Target, a bacterial C47 family peptidase: VKRVKSVSSGDNFIMINWRIAETQTSFPWCAAYVEAAILCNKTDVRATSARAIMHYTYPNLNNSQIESKSLNQDQIIKYANYCGVYPKKVARILNLSEVQTQLRKGNAIYMGTAGYGNYSNSRHALALFGWVNQGGYQTYYVWNPWYNYPTVISANAGQVTIPVPGGGFTWDNTITNW

Starting design, a 65-residue minibinder: MVYDDEDFEELVKIAKKYFEENPEAFEKFKEIVKAQTGDTSSDIDNIETSVYLYAPMVIFFLNQQ

All structures here are computed models of target and binder, and every binding outcome is a prediction drawn from them, not a measurement.

## Mutant 1

Serine goes in place of Asn63, a helix 3 residue that only grazes the target's Asn17. The edit is predicted to be neutral, and the starting sequence remains the working design. Ser63 finds no stable partner, so probably little is gained or given up.

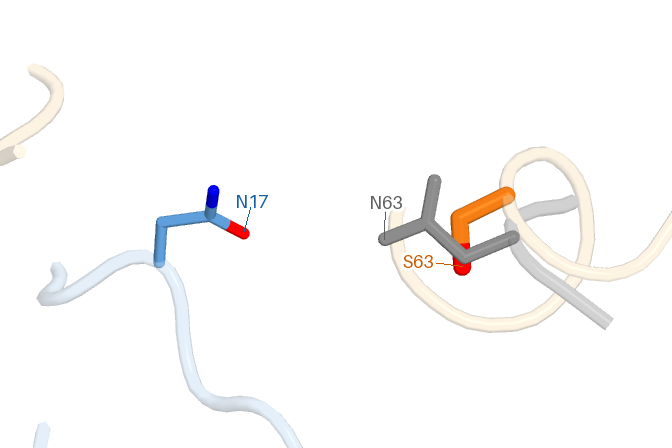
Serine in place of Asn63 near Asn17, with the old side chain gray, the new one orange and target residues blue. Dashes in these pictures mark polar contacts in a single prediction; some don't hold up in repeat predictions, and the text doesn't count them.

## Mutant 2

Threonine goes in place of Asp4 in the N-terminal loop, and leucine in place of Phe8 in helix 1. Asp4 brushes the target's Phe13, and Phe8 rests against it. The mutant ranks much higher and becomes the working design. Thr4 lies against the target's Ser9 and Gly10, while Leu8 keeps the hydrophobic contact with Phe13. An uncharged threonine may suit that loop better, but the credit cannot be divided.

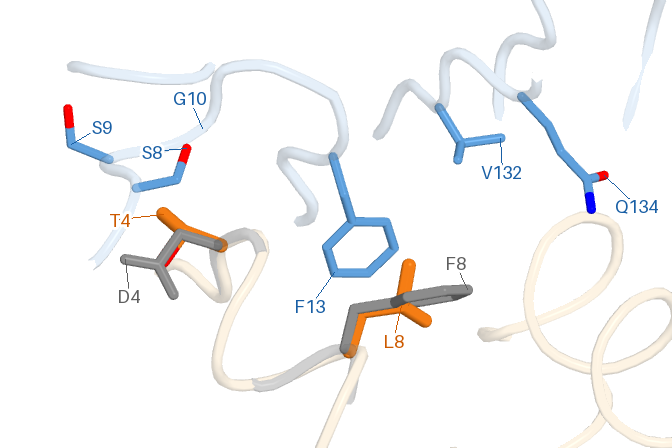
Threonine at 4 and leucine at 8, with the target's Ser9, Gly10 and Phe13.

## Mutant 3

Helix 3 takes isoleucine in place of Leu53, which skims the target's Gln134, Tyr137 and their neighbors, and tryptophan in place of Phe60, which contacts the target's Asn148 and Tyr149. The pair is predicted to be beneficial, and both edits are kept. Ile53 settles against Gln134, and Trp60 against Tyr149 and Pro150. A broader ring plausibly suits that tyrosine and proline surface, though either edit could be responsible.

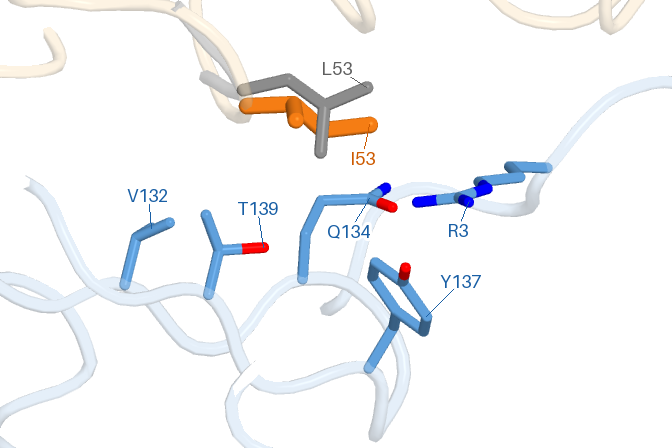
Isoleucine in place of Leu53, near the target's Gln134, Tyr137 and Thr139.

## Mutant 4

Glutamine goes in place of Met57, which leans from helix 3 onto the target's Thr151. This is predicted to weaken binding and is dropped. Gln57 contacts the target's Pro150 and hydrogen-bonds to its backbone. That bond may not repay the cost of taking a polar amide out of water where a nonpolar side chain sat.

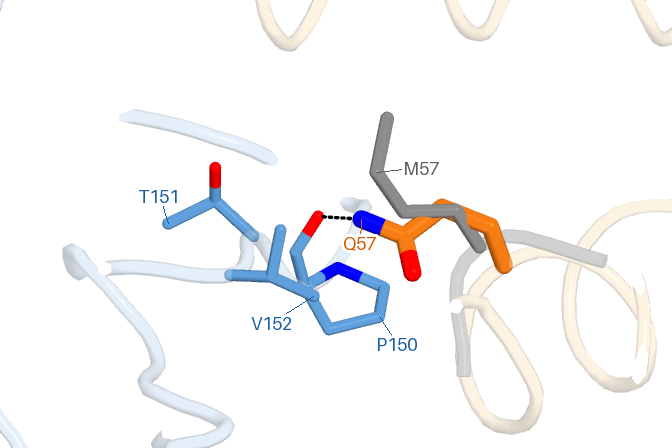
Glutamine in place of Met57, beside the target's Pro150, Thr151 and Val152.

## Mutant 5

The edits are tyrosine in place of Val2, loosely adjacent to the target's Ile14 and Met15, and methionine in place of Gln36, which touches the target's Tyr149 from helix 2. The mutant is expected to be a much weaker binder, and neither edit stays. Tyr2 meets the target's Ile14, Ile16 and Arg104, bonding to the Arg104 backbone, and Met36 reaches Tyr147 as well as Tyr149. These added contacts do not explain the decline.

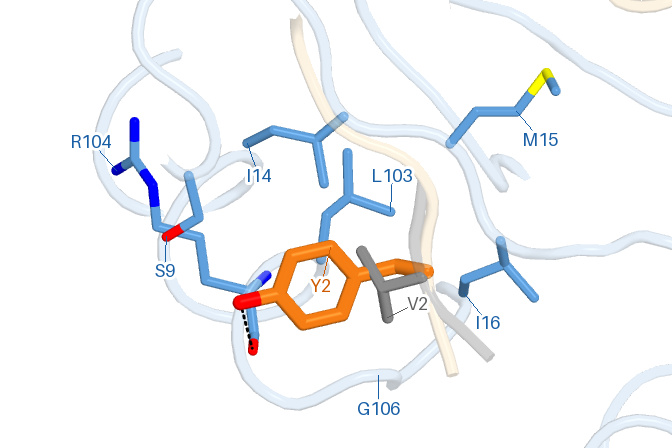
Tyrosine in place of Val2, among the target's Ile14, Ile16 and Arg104.

## Mutant 6

Glycine goes in place of Pro56, which sits in helix 3 against the target's Met15, Phe129, Tyr141 and Pro150. The edit is predicted to strengthen binding greatly and joins the working design. Gly56 itself hardly meets the target, but the binder repositions. Its Tyr3 trades the target's Met15 for Ile16 as a packing partner, Gln36 trades Tyr149 for Thr151, and Asp5 gains a hydrogen bond to Asn12. Removing the ring probably makes room for a better overall fit.

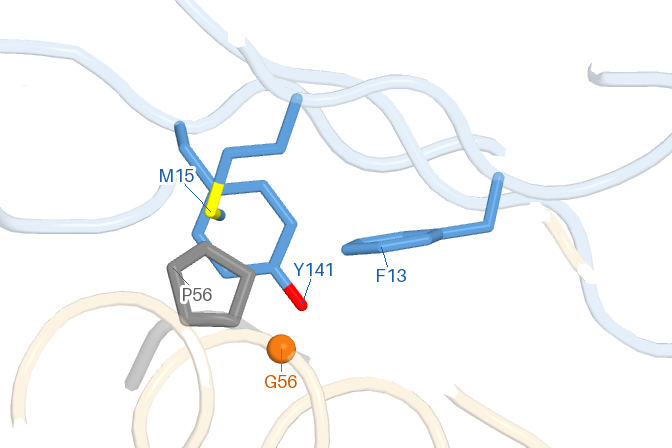
Glycine in place of Pro56 near the target's Phe13, Met15 and Tyr141, with the old binder overlaid on the new pose.

## Mutant 7

Glutamine goes in place of Asn63, still only marginally in touch with the target's Asn17. The mutant ranks far lower and is set aside. Gln63 has no lasting contact, the pose moves, and the binder's Thr4 and Asp5 lose contacts with the target's Gly10 and Asp11. Serine also lacked a partner here yet was neutral in an earlier design, so local contacts leave this result unexplained.

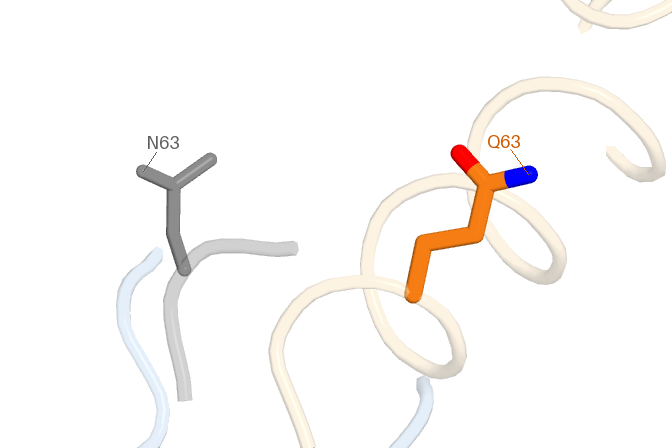
Glutamine in place of Asn63, with the old binder overlaid on the new pose.

## Mutant 8

Lysine goes in place of Met1, whose backbone pairs with the target's Asn17, and isoleucine in place of Thr49, which hydrogen-bonds to the target's Gln134 and contacts Tyr137 from helix 3. Together they are predicted to be strongly deleterious, so the working design stands. Lys1 keeps the backbone bond, but Ile49 loses threonine's partners as the binder shifts. The missing hydroxyl is a likely cause, although neither edit is tested alone.

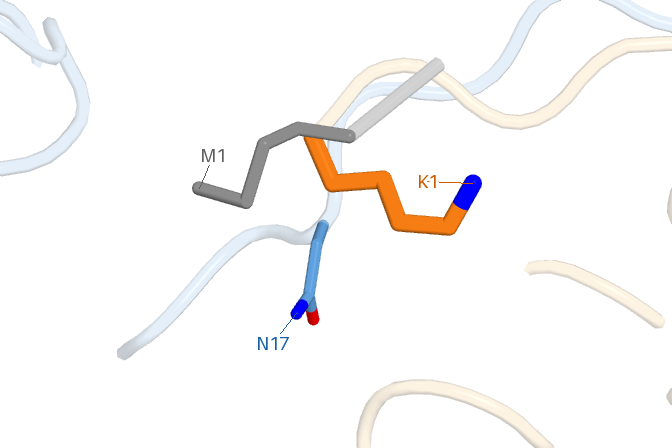
Lysine in place of Met1, next to the target's Asn17.

## Mutant 9

Glutamine goes in place of Phe61, a helix 3 residue with no persistent target contact. Predicted binding weakens sharply, and the edit is discarded. Gln61 touches the target's Ile20, but the altered pose again costs Thr4 and Asp5 their hold on the target's Gly10 and Asp11. Phenylalanine may support the binder's own fold in a way a polar side chain cannot.

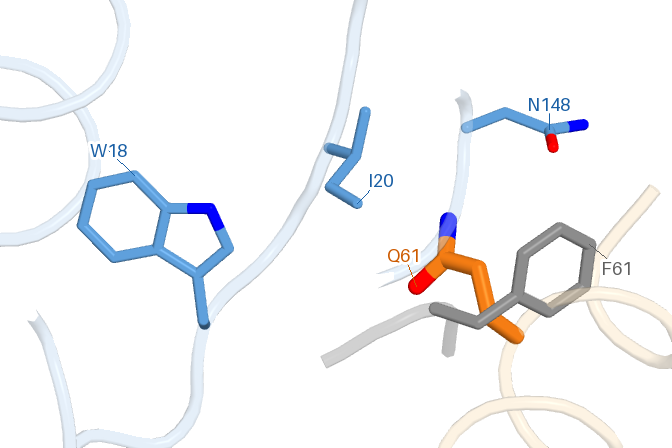
Glutamine in place of Phe61 near the target's Trp18, Ile20 and Asn148, with the old binder overlaid on the new pose.

## Mutant 10

Aspartate goes in place of Glu48 and isoleucine in place of Thr49, helix 3 neighbors that both engage the target's Gln134. The mutant ranks much lower and is not kept. In the shifted pose Asp48 has no regular partner and Ile49 only brushes Gln134. Shortening one side chain and removing the other's hydroxyl probably loosens this polar anchor.

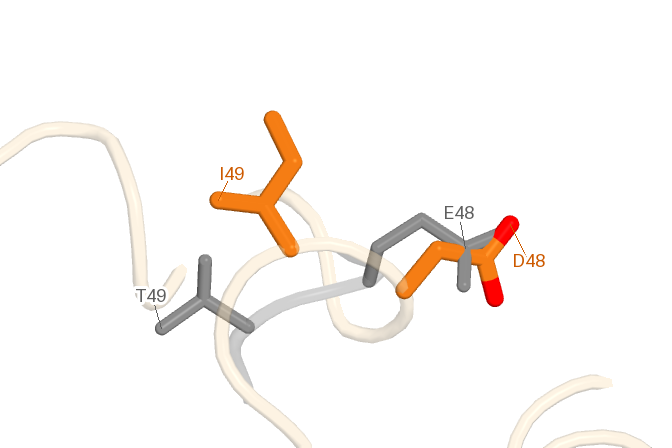
Aspartate at 48 and isoleucine at 49, with the old binder overlaid on the new pose.

## Mutant 11

Serine goes in place of Tyr52, which lies across the target's Val132 and Gln134 from helix 3. A far weaker binder is expected, and tyrosine stays. Ser52 scarcely reaches Gln134, the binder moves, and its Asp5 loses a hydrogen bond to the target's Asn12. Serine is probably too small to cover the surface under the ring.

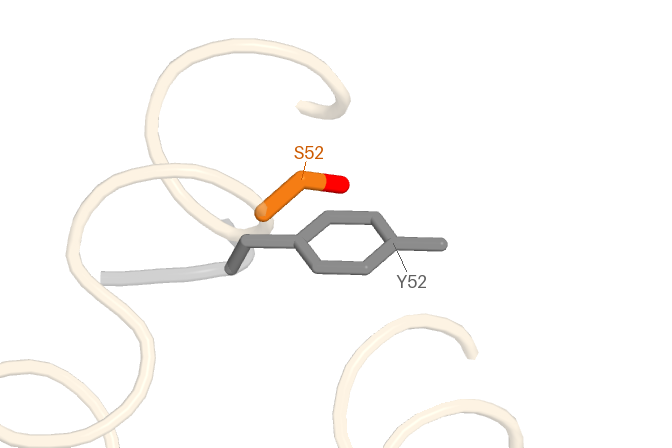
Serine in place of Tyr52, with the old binder overlaid on the new pose.

## Mutant 12

Aspartate goes in place of Glu48, which contacts the target's Gln134, and phenylalanine in place of Met57, now against the target's Tyr141, Pro150 and Thr151. The combination is predicted to be highly deleterious and is dropped. Asp48 loses its contact, while Phe57 swaps Thr151 for Val152 in a changed pose. A rigid ring may fit less well than flexible methionine, but the aspartate could equally be responsible.

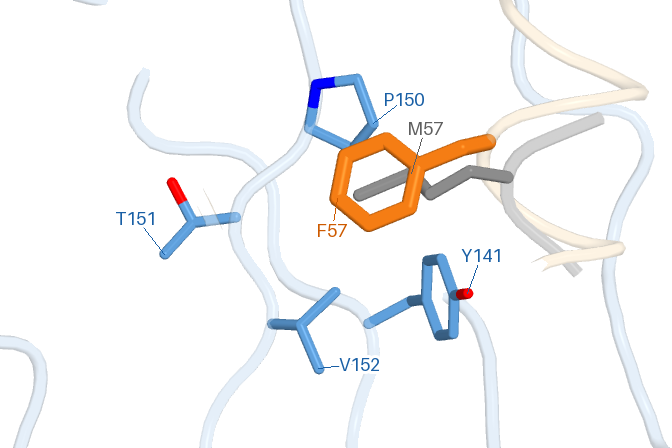
Phenylalanine in place of Met57, among the target's Tyr141, Pro150, Thr151 and Val152.

## Mutant 13

Leucine goes in place of Asp39, a loop residue hydrogen-bonded to the target's Tyr137, again with aspartate in place of Glu48 beside Gln134. This mutant ranks far below the working design, which is unchanged. The pose shifts, and Asp48 now hydrogen-bonds to Gln134, but Leu39 has no stable contact. Leucine cannot accept a bond from the tyrosine hydroxyl, which may contribute.

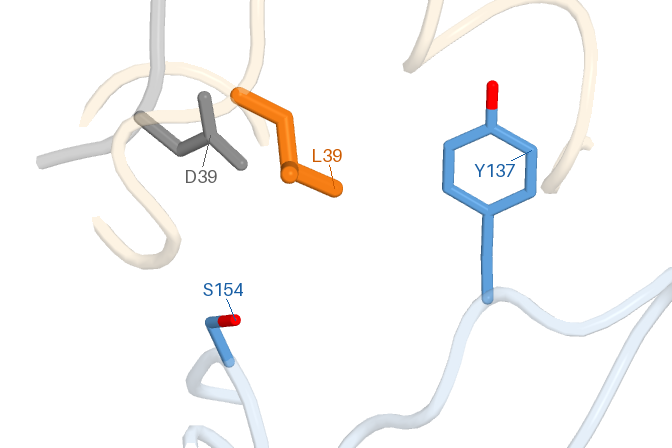
Leucine in place of Asp39, near the target's Tyr137 and Ser154.

## Mutant 14

Leucine in place of Asp39, the partner of the target's Tyr137, is combined with glutamine in place of Asn63, at the fringe of Asn17. The pair is predicted to weaken binding greatly, and neither is kept. The binder shifts, with Leu39 touching Tyr137 without a hydrogen bond and Gln63 unpartnered. Glutamine alone gave a large drop, so this says little about leucine.

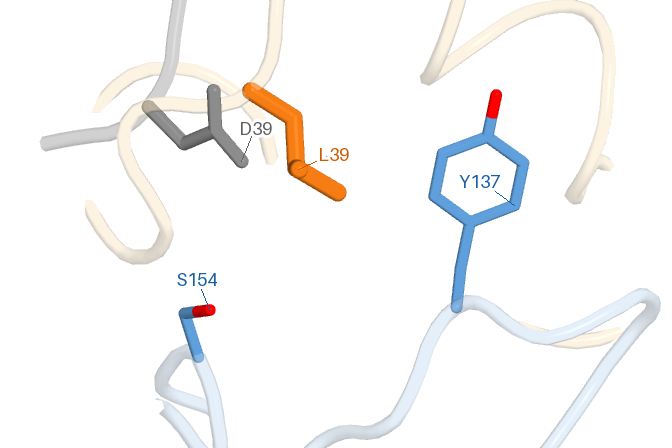
Leucine at 39, shown with the target's Tyr137 and Ser154.

## Mutant 15

Phenylalanine goes in place of Ile44, a loop residue against the target's Tyr137, and methionine in place of Gly56, which faintly touches the target's Phe13, Met15 and Tyr141. The mutant ranks much lower and is left behind. Phe44 stays on Tyr137, and Met56 presses on Phe13, Met15, Val132 and Tyr141. However, the binder's Met1 and Tyr3 lose their backbone bonds to the target's Asn17 and Met15. Bulk at 56 may obstruct the fit, consistent with glycine outranking proline, though Phe44 could contribute.

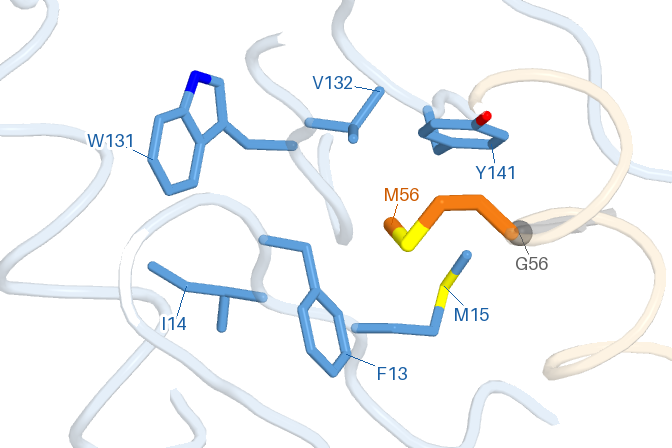
Methionine in place of Gly56, among the target's Phe13, Met15, Val132 and Tyr141.

## Mutant 16

The loop after helix 2 takes tyrosine in place of Gly38, which grazes the target's Pro163, and glutamate in place of Asp39, bonded to the target's Tyr137. The edits are predicted to be strongly deleterious and are not adopted. Tyr38 contacts Pro163 and hydrogen-bonds to the target's Tyr116, but Glu39 loses Tyr137 and the pose changes. The loop may need glycine's flexibility, aspartate's shorter reach, or both.

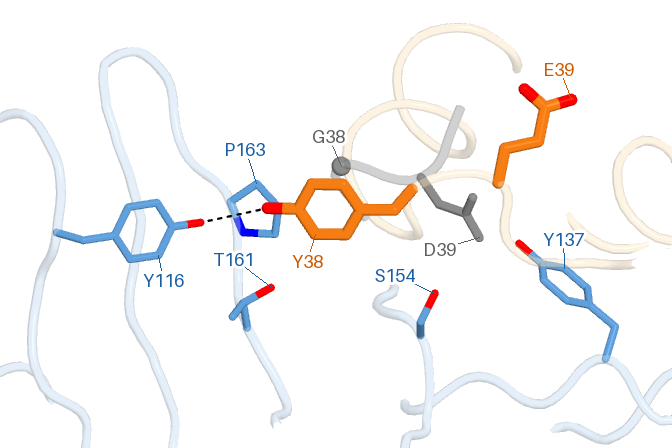
Tyrosine at 38 and glutamate at 39, with the target's Tyr116, Tyr137 and Pro163.

## What the predictions favor

Mutant 6 is the best design, ranking far above the start with a confidently modeled interface. It carries Thr4, Leu8, Ile53, Gly56 and Trp60.

Final sequence: MVYTDEDLEELVKIAKKYFEENPEAFEKFKEIVKAQTGDTSSDIDNIETSVYIYAGMVIWFLNQQ

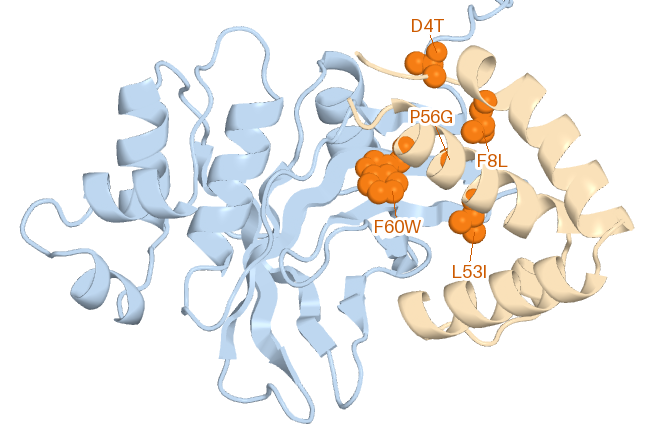
The final complex, with the target pale blue, the binder pale orange and side chains that differ from the start as orange spheres.

The predictions favor an N-terminal segment whose backbone pairs with the target's Met15 and Asn17 through binder positions 3 and 1. Beside it, Thr4 and a hydrogen-bonding Asp5 hold the target's stretch from Gly10 to Phe13, with hydrophobic Leu8 and Ile59 against Phe13.

Around the target's Gln134 and Tyr137, the favored design keeps polar Asp39, Glu48 and Thr49, although these were only edited in pairs, and an aromatic ring at 52. Its Gln36 hydrogen-bonds to the backbone of the target's Val152. Further along helix 3, the models prefer a branched nonpolar residue at 53, glycine at 56, methionine at 57 and a large aromatic at 60 against the target's Trp18, Phe129, Tyr149 and Pro150.

The predictions argue against bulk at 56, a small side chain at 52, and glutamine at 57, 61 or 63. Extra contact at an edited position is a poor guide on its own, since many of the lowest-ranking mutants also loosen the N-terminal hold on the target.